Q: The target is a DsrF/TusC family sulfur relay protein from Reinekea: MSFNLIIVKSPSYLGRSHLESIEALMSLGLFEIEHRVVFFESGISWLLTGQQPEQEKSIEKQLNALPMYGTENLYFVEEHAGQLFPGQQLNENTAAVTEDTLVSWMHGADHIEVFG

The starting design is a 93-residue minibinder: SNAEEIDRILAAENKRLFREAAQVYLRLRDRTLPETAGSPSAAKIRDIFGRGDRAFAKLASFAAASDDPDELRTIFRVAVNVIRLVITNVANA

The two are predicted to dock like this:
Amino acid sequence: MSFNLIIVKSPSYLGRSHLESIEALMSLGLFEIEHRVVFFESGISWLLTGQQPEQEKSIEKQLNALPMYGTENLYFVEEHAGQLFPGQQLNENTAAVTEDTLVSWMHGADHIEVFG
Amino acid sequence: SNAEEIDRILAAENKRLFREAAQVYLRLRDRTLPETAGSPSAAKIRDIFGRGDRAFAKLASFAAASDDPDELRTIFRVAVNVIRLVITNVANA
């Protein structure tokens, strides 16, 4: 089965780069690209919920729109979330994957793209 | 209020920009399909534009349903990204 693996490494708080990443993620679903999007290391900060700063509230809203664009295969690395963001609530539209699963996906992907 | 009027102006401008992006896409499709009809990649190129057509139909639906200038700006920028994907995929076909 053919798919593109997208790894999101850059933190959500870095200004305009996060907007460009969100727009790219939206386009994956619209263009019907078979995809798996994995939030990796500090990139997991994208998924934090319950944030009140205006910028991070906007990010939460944009991530919640991804399923409407068809970008639904969203994941985070469980070990990294436990290490970097223990006890934090993460976006409900994502699922945990292990590092072992991610390595398996990296071997199986047609292309690997890193945002950040 | 002035803030509401500014929002309406920005929303209208971003709708206009989206419509311009949609026209760029259509011109690209209408030029590329005849030029590549005889190539060994013709079926793959038709599939690429099928996906582009569906993407732009969905974006047009989103744009028609929105009065939010920030949402409309996102729709426009996603449209530009779709055009970029079309160009890249055609080049690789």

How does it sit on the target?

A: All structures and outcomes here are computed predictions, with no experimental check. The binder uses helices 2 and 3. Its Ala55, Lys58 and Leu59 surround target Leu30, while its Arg51, Leu85 and Val86 meet target Phe31. Binder Phe62 rests against target Met68 and Tyr69. There are also salt bridges, from binder Arg54 to target Glu32, binder Arg73 to target Glu23, and binder Arg77 to target Glu20 and Glu23. Each step is compared with the template, meaning the best design so far.

Q: How does the T74S variant bind compared with the template?

A: It is predicted to bind about as well, so the template stays. On helix 3, Thr74 touches target Met26, whereas the smaller serine hydrogen-bonds to target Glu23. Binder Arg73 loses its salt bridge but also escapes the like charge of target Arg16, so gains and losses may cancel.

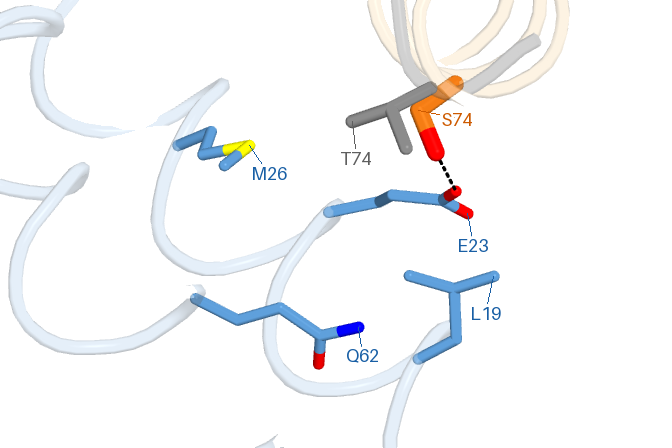
T74S is shown near target Glu23 and Met26, with the old side chain gray, the new one orange and target residues blue. In every panel, a dashed line is a polar contact in that particular model; a bond that most other predictions lack is treated as absent in the text.

Q: Would F62S with N89D hurt binding?

A: Yes, the pair is predicted to hurt and is dropped. Serine has little of the surface that Phe62, on helix 2, offers target Met68 and Tyr69. On helix 3, aspartate puts a charge where Asn89 grazes target Phe31. Either could be costly, but the variant cannot be placed reliably on the target, so its contacts are unknown.

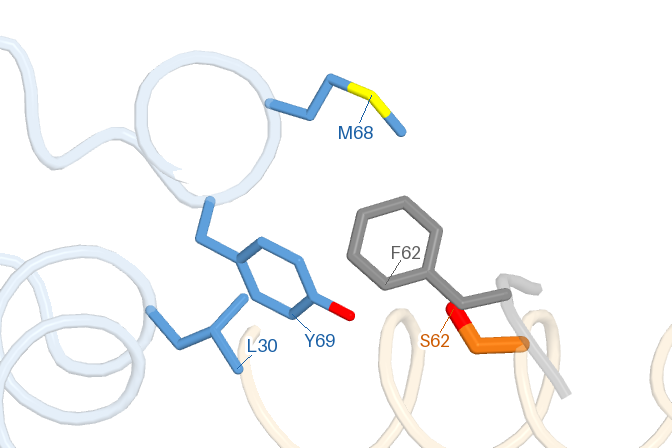
F62S is shown with target Leu30, Met68 and Tyr69.

Q: Does F62K make it bind better?

A: No, predicted binding stays about the same, and the template keeps Phe62. Lysine loses target Met68 but still lies against target Tyr69. Its long carbon chain may partly stand in for the ring.

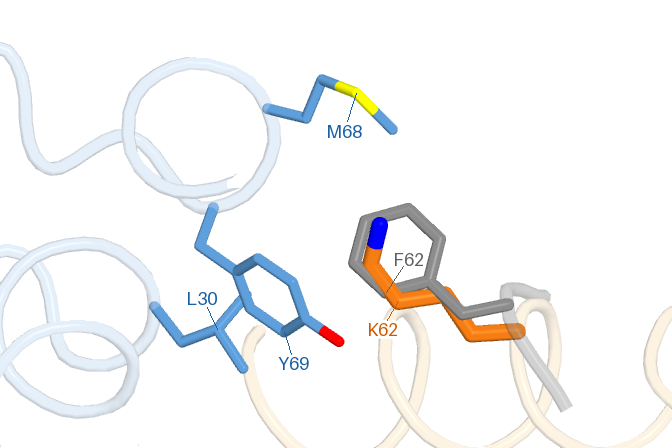
F62K is shown with target Leu30, Met68 and Tyr69.

Q: Is the N81R variant a stronger binder?

A: Yes, it is predicted to be stronger and becomes the template. Asn81, on helix 3, only brushes target Glu23, Ala24 and Ser27. Arginine settles against them and hydrogen-bonds to the backbone of target Glu20. Its reach may suit this acidic stretch, even though the salt bridges from binder Arg73 to target Glu23 and binder Arg77 to target Glu20 are lost.

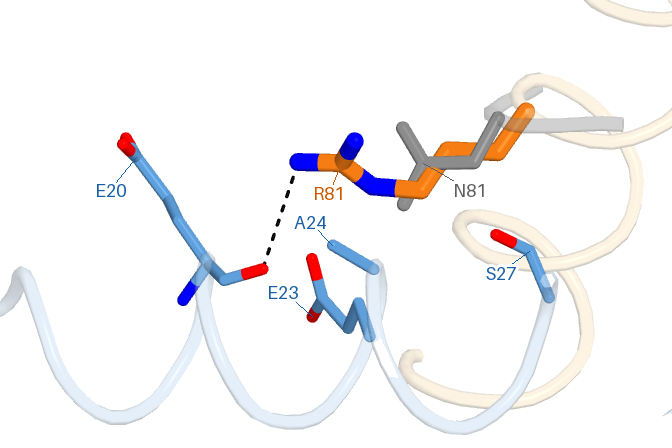
N81R is shown with target Glu20, Glu23, Ala24 and Ser27.

Q: How would binding shift with P69V and V78L?

A: It is expected to strengthen, and both helix 3 mutations are carried forward. Binder position 69 has no lasting target contact before or after. Leu78 keeps valine's contacts with target Glu23 and Met26 and trades target Ser27 for Leu30 and Tyr69. Binder Val82 gains target Phe31, while some contacts lapse, including binder Thr74 with target Met26. Better hydrophobic packing is plausible, but neither mutation can be credited alone.

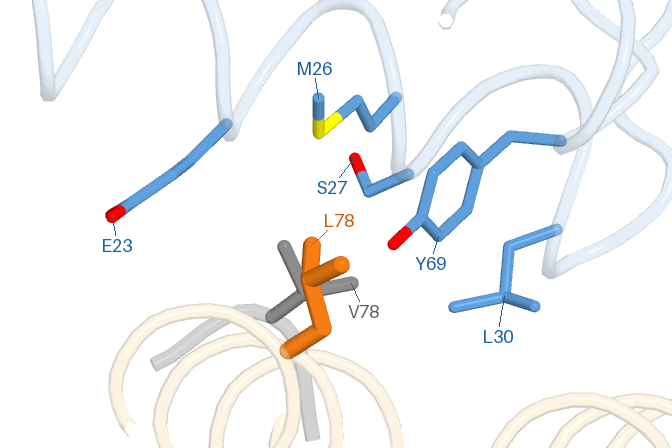
V78L is shown with target Glu23, Met26, Ser27, Leu30 and Tyr69.

Q: How does the I6E variant compare with the template?

A: It is predicted to bind more tightly, so Glu6 joins the template. Neither isoleucine nor glutamate at this helix 1 position touches the target consistently, and the contacts do not explain the gain.

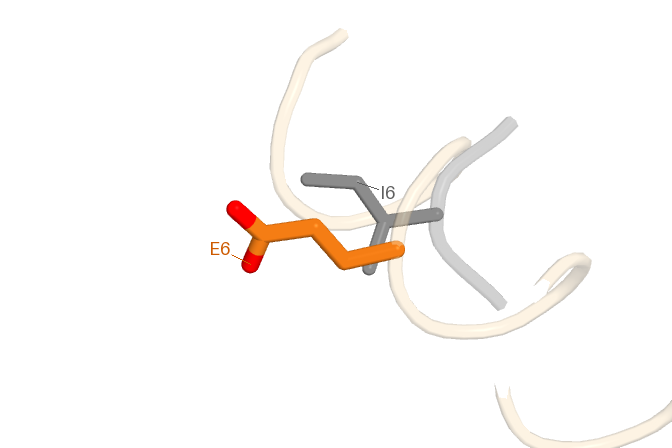
I6E is shown with no target residue near enough to draw.

Q: Would I48H with V82A hurt how the binder sticks?

A: Yes, it is predicted to hurt, and neither is kept. Binder position 48, on helix 2, only skims target Phe31 either way. On helix 3, Val82 touches target Leu30 and Phe31, but alanine reaches only Phe31. Thinner hydrophobic cover may be the cost, though histidine could contribute. A new salt bridge from binder Asp68 to target Lys61 does not rescue the pair.

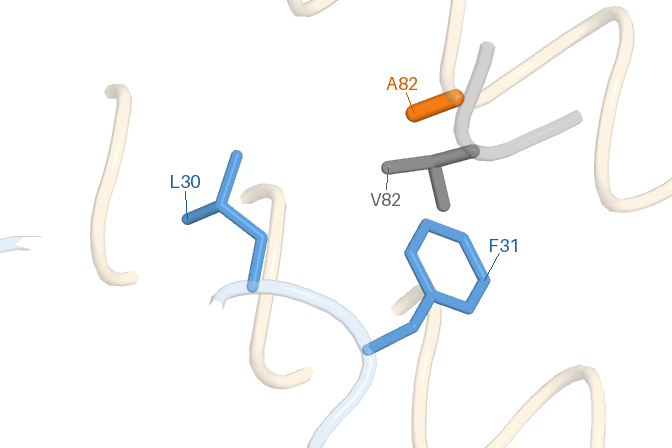
V82A is shown with target Leu30 and Phe31.

Q: Does R54T improve binding?

A: No, predicted binding is far worse, so Arg54 stays. From helix 2, the arginine lies against target Glu32 and forms a salt bridge with it. Short, neutral threonine hardly reaches that glutamate, and binder Val82 also loses target Leu30. The charge pair appears to be an important anchor.

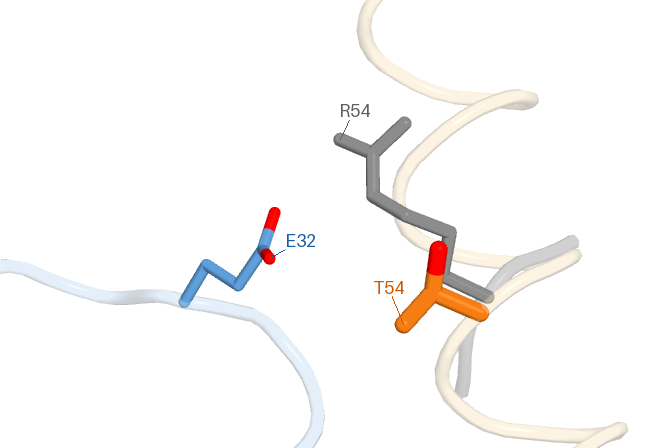
R54T is shown with target Glu32.

Q: Is the variant with R51N and L59Q stronger?

A: No, it is modelled as a much weaker binder, and both helix 2 mutations are dropped. Arg51 touches target Phe31 and Glu32. Asparagine keeps Phe31 and hydrogen-bonds to its backbone but loses Glu32. Gln59 still meets target Leu30, though it brings a polar amide to a greasy contact. Either change, or both, could be responsible.

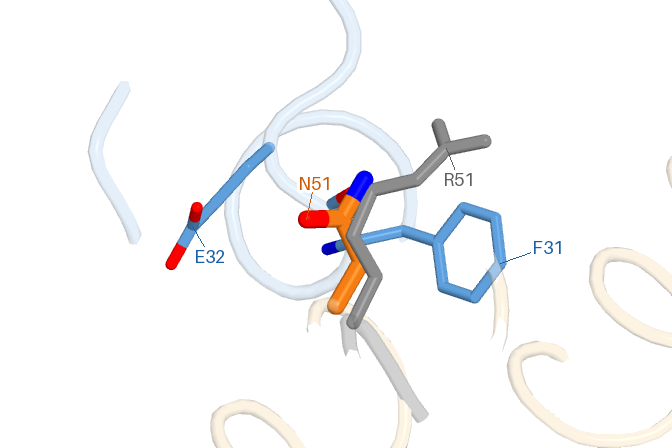
R51N is shown with target Phe31 and Glu32.

Q: What would A55M with K58I do to binding?

A: It is expected to weaken greatly, so the template stands. Ala55 and Lys58, on helix 2, both touch target Leu30. Methionine may crowd a space that fits alanine, while isoleucine replaces a flexible, charged chain with a branched, neutral one. These are tentative readings, since the variant has no dependable modelled position on the target.

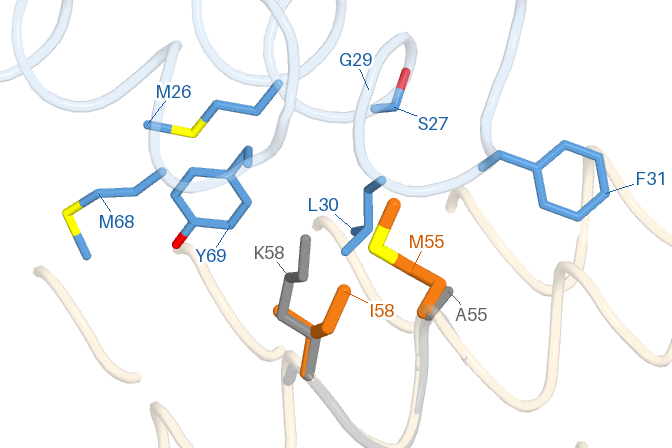
A55M and K58I are shown with the variant laid onto the earlier design's pose, near target Leu30, Phe31, Met68 and Tyr69.

Q: How does the L59E variant bind relative to the template?

A: More weakly, by prediction, so Leu59 remains. Glutamate touches target Leu30 as leucine does, and nearby contacts shift in both directions. The likely cost is taking water away from a charged group beside a hydrophobic side chain. The earlier variant containing Gln59 also fits a preference for nonpolar chemistry here.

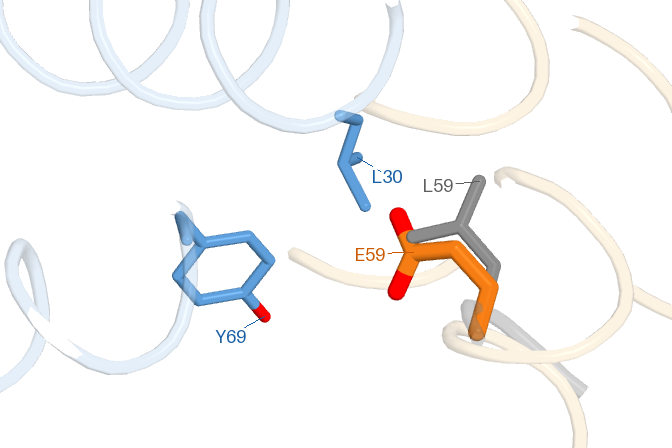
L59E is shown with target Leu30 and Tyr69.

Q: Would K58Y hurt binding?

A: Yes, it is predicted to hurt badly and is not kept. Tyrosine retains lysine's contact with target Leu30, adds target Met68 and hydrogen-bonds to that residue's backbone, while binder Val82 loses target Phe31. These contacts do not account for so large a drop. The missing positive charge or the rigid ring may matter.

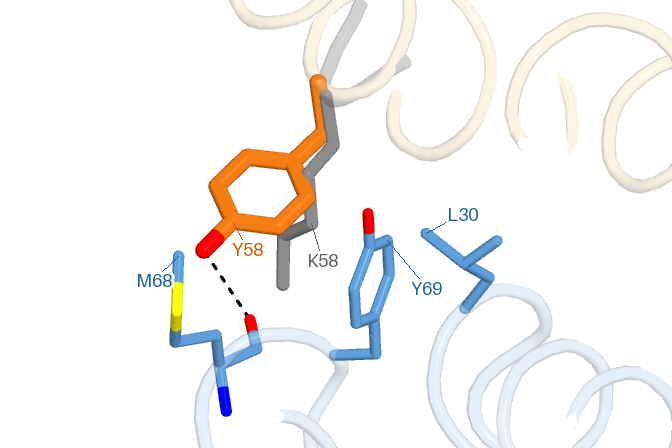
K58Y is shown with target Leu30, Met68 and Tyr69.

Q: Does V82L make it bind better?

A: No, computed binding is about level, and Val82 stays. Leucine covers target Leu30 and Phe31 just as valine does. There seems to be room for a larger hydrophobic side chain, but no reward for it.

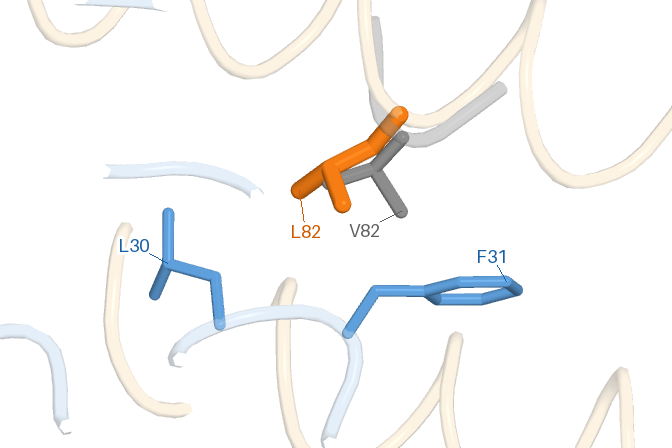
V82L is shown with target Leu30 and Phe31.

Q: Is the K58R variant a stronger binder?

A: No, it is predicted to bind about as well, so the template keeps Lys58. Arginine preserves the contact with target Leu30 and adds a hydrogen bond to the backbone of target Tyr69. Set beside the tyrosine result, this suggests that a flexible, positive side chain matters more here than an extra hydrogen bond.

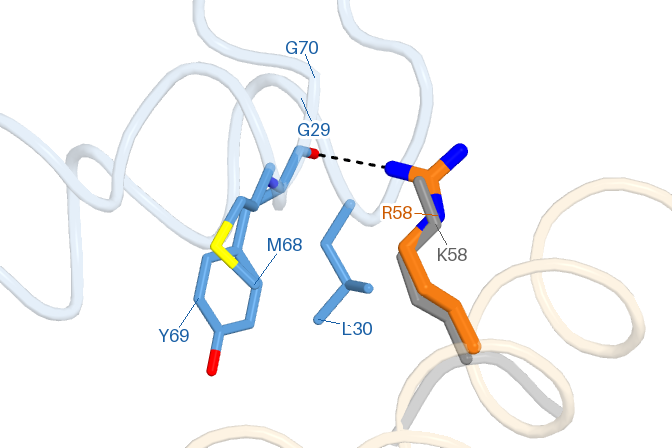
K58R is shown with target Leu30, Met68 and Tyr69.

Q: How would binding shift with L78V?

A: It is not expected to shift much, and Leu78 stays. Returning to valine gives up target Leu30 and Tyr69, regains target Ser27 and keeps target Glu23 and Met26. Leucine's extra reach therefore seems dispensable in this template. P69V may have contributed to the earlier joint gain, though no step introduces it alone.

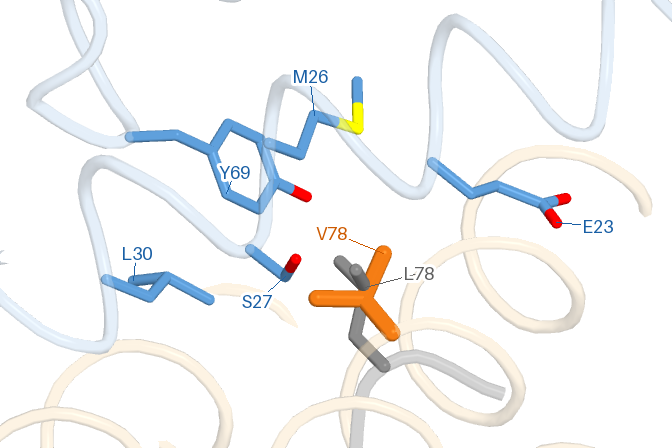
L78V is shown with target Glu23, Met26, Ser27, Leu30 and Tyr69.

Q: How does the R81M variant compare with the template?

A: Its predicted binding is much the same, so Arg81 remains. Methionine lacks arginine's hydrogen bond to the backbone of target Glu20 and only grazes target Glu23, Ala24 and Ser27. Binder Thr74 gains a hydrogen bond to target Glu23, which may compensate. Arginine's charge and backbone bond thus appear replaceable.

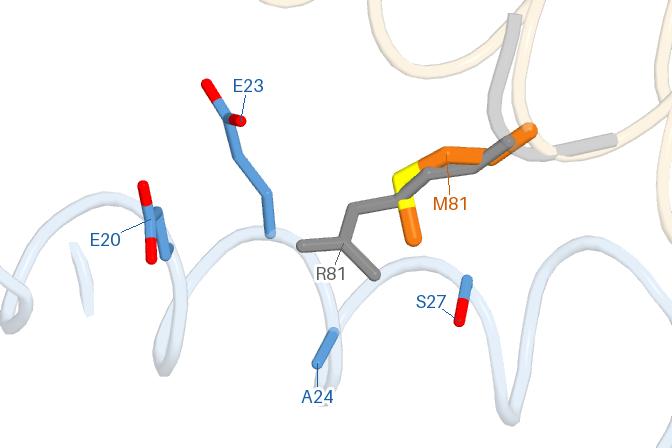
R81M is shown with target Glu20, Glu23, Ala24 and Ser27.

Q: Which design is best overall?

A: The one carrying I6E, P69V, V78L and N81R. It is predicted to bind far better than the start, with a confidently modelled interface. Its sequence is: SNAEEEDRILAAENKRLFREAAQVYLRLRDRTLPETAGSPSAAKIRDIFGRGDRAFAKLASFAAASDDVDELRTIFRLAVRVIRLVITNVANA

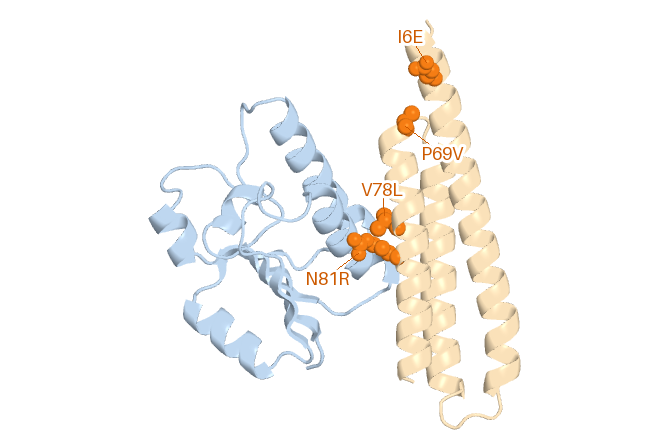
The final complex is shown with the target pale blue, the binder pale orange and the side chains changed by I6E, P69V, V78L and N81R as orange spheres.

Q: What does this target want from a binder?

A: The predictions favor hydrophobic cover over target Leu30 and Phe31, supplied by binder Ala55, Leu59, Val82, Leu85 and Val86, with positive side chains facing the neighboring glutamates. Binder Arg54 against target Glu32 has the clearest support, while binder Arg51 lies alongside and Arg77 pairs with target Glu23.

Elsewhere on the binder, they favor lysine or arginine at 58 and a long side chain, arginine or methionine, at 81. Valine or leucine serves at 78 and 82, and phenylalanine or lysine at 62. Glu6 is favored for reasons the interface does not reveal.

They disfavor threonine at 54, tyrosine at 58 and glutamate at 59. Enlarging Ala55, shortening Arg51 and shrinking Phe62 or Val82 also look risky, although that evidence comes only from paired mutations.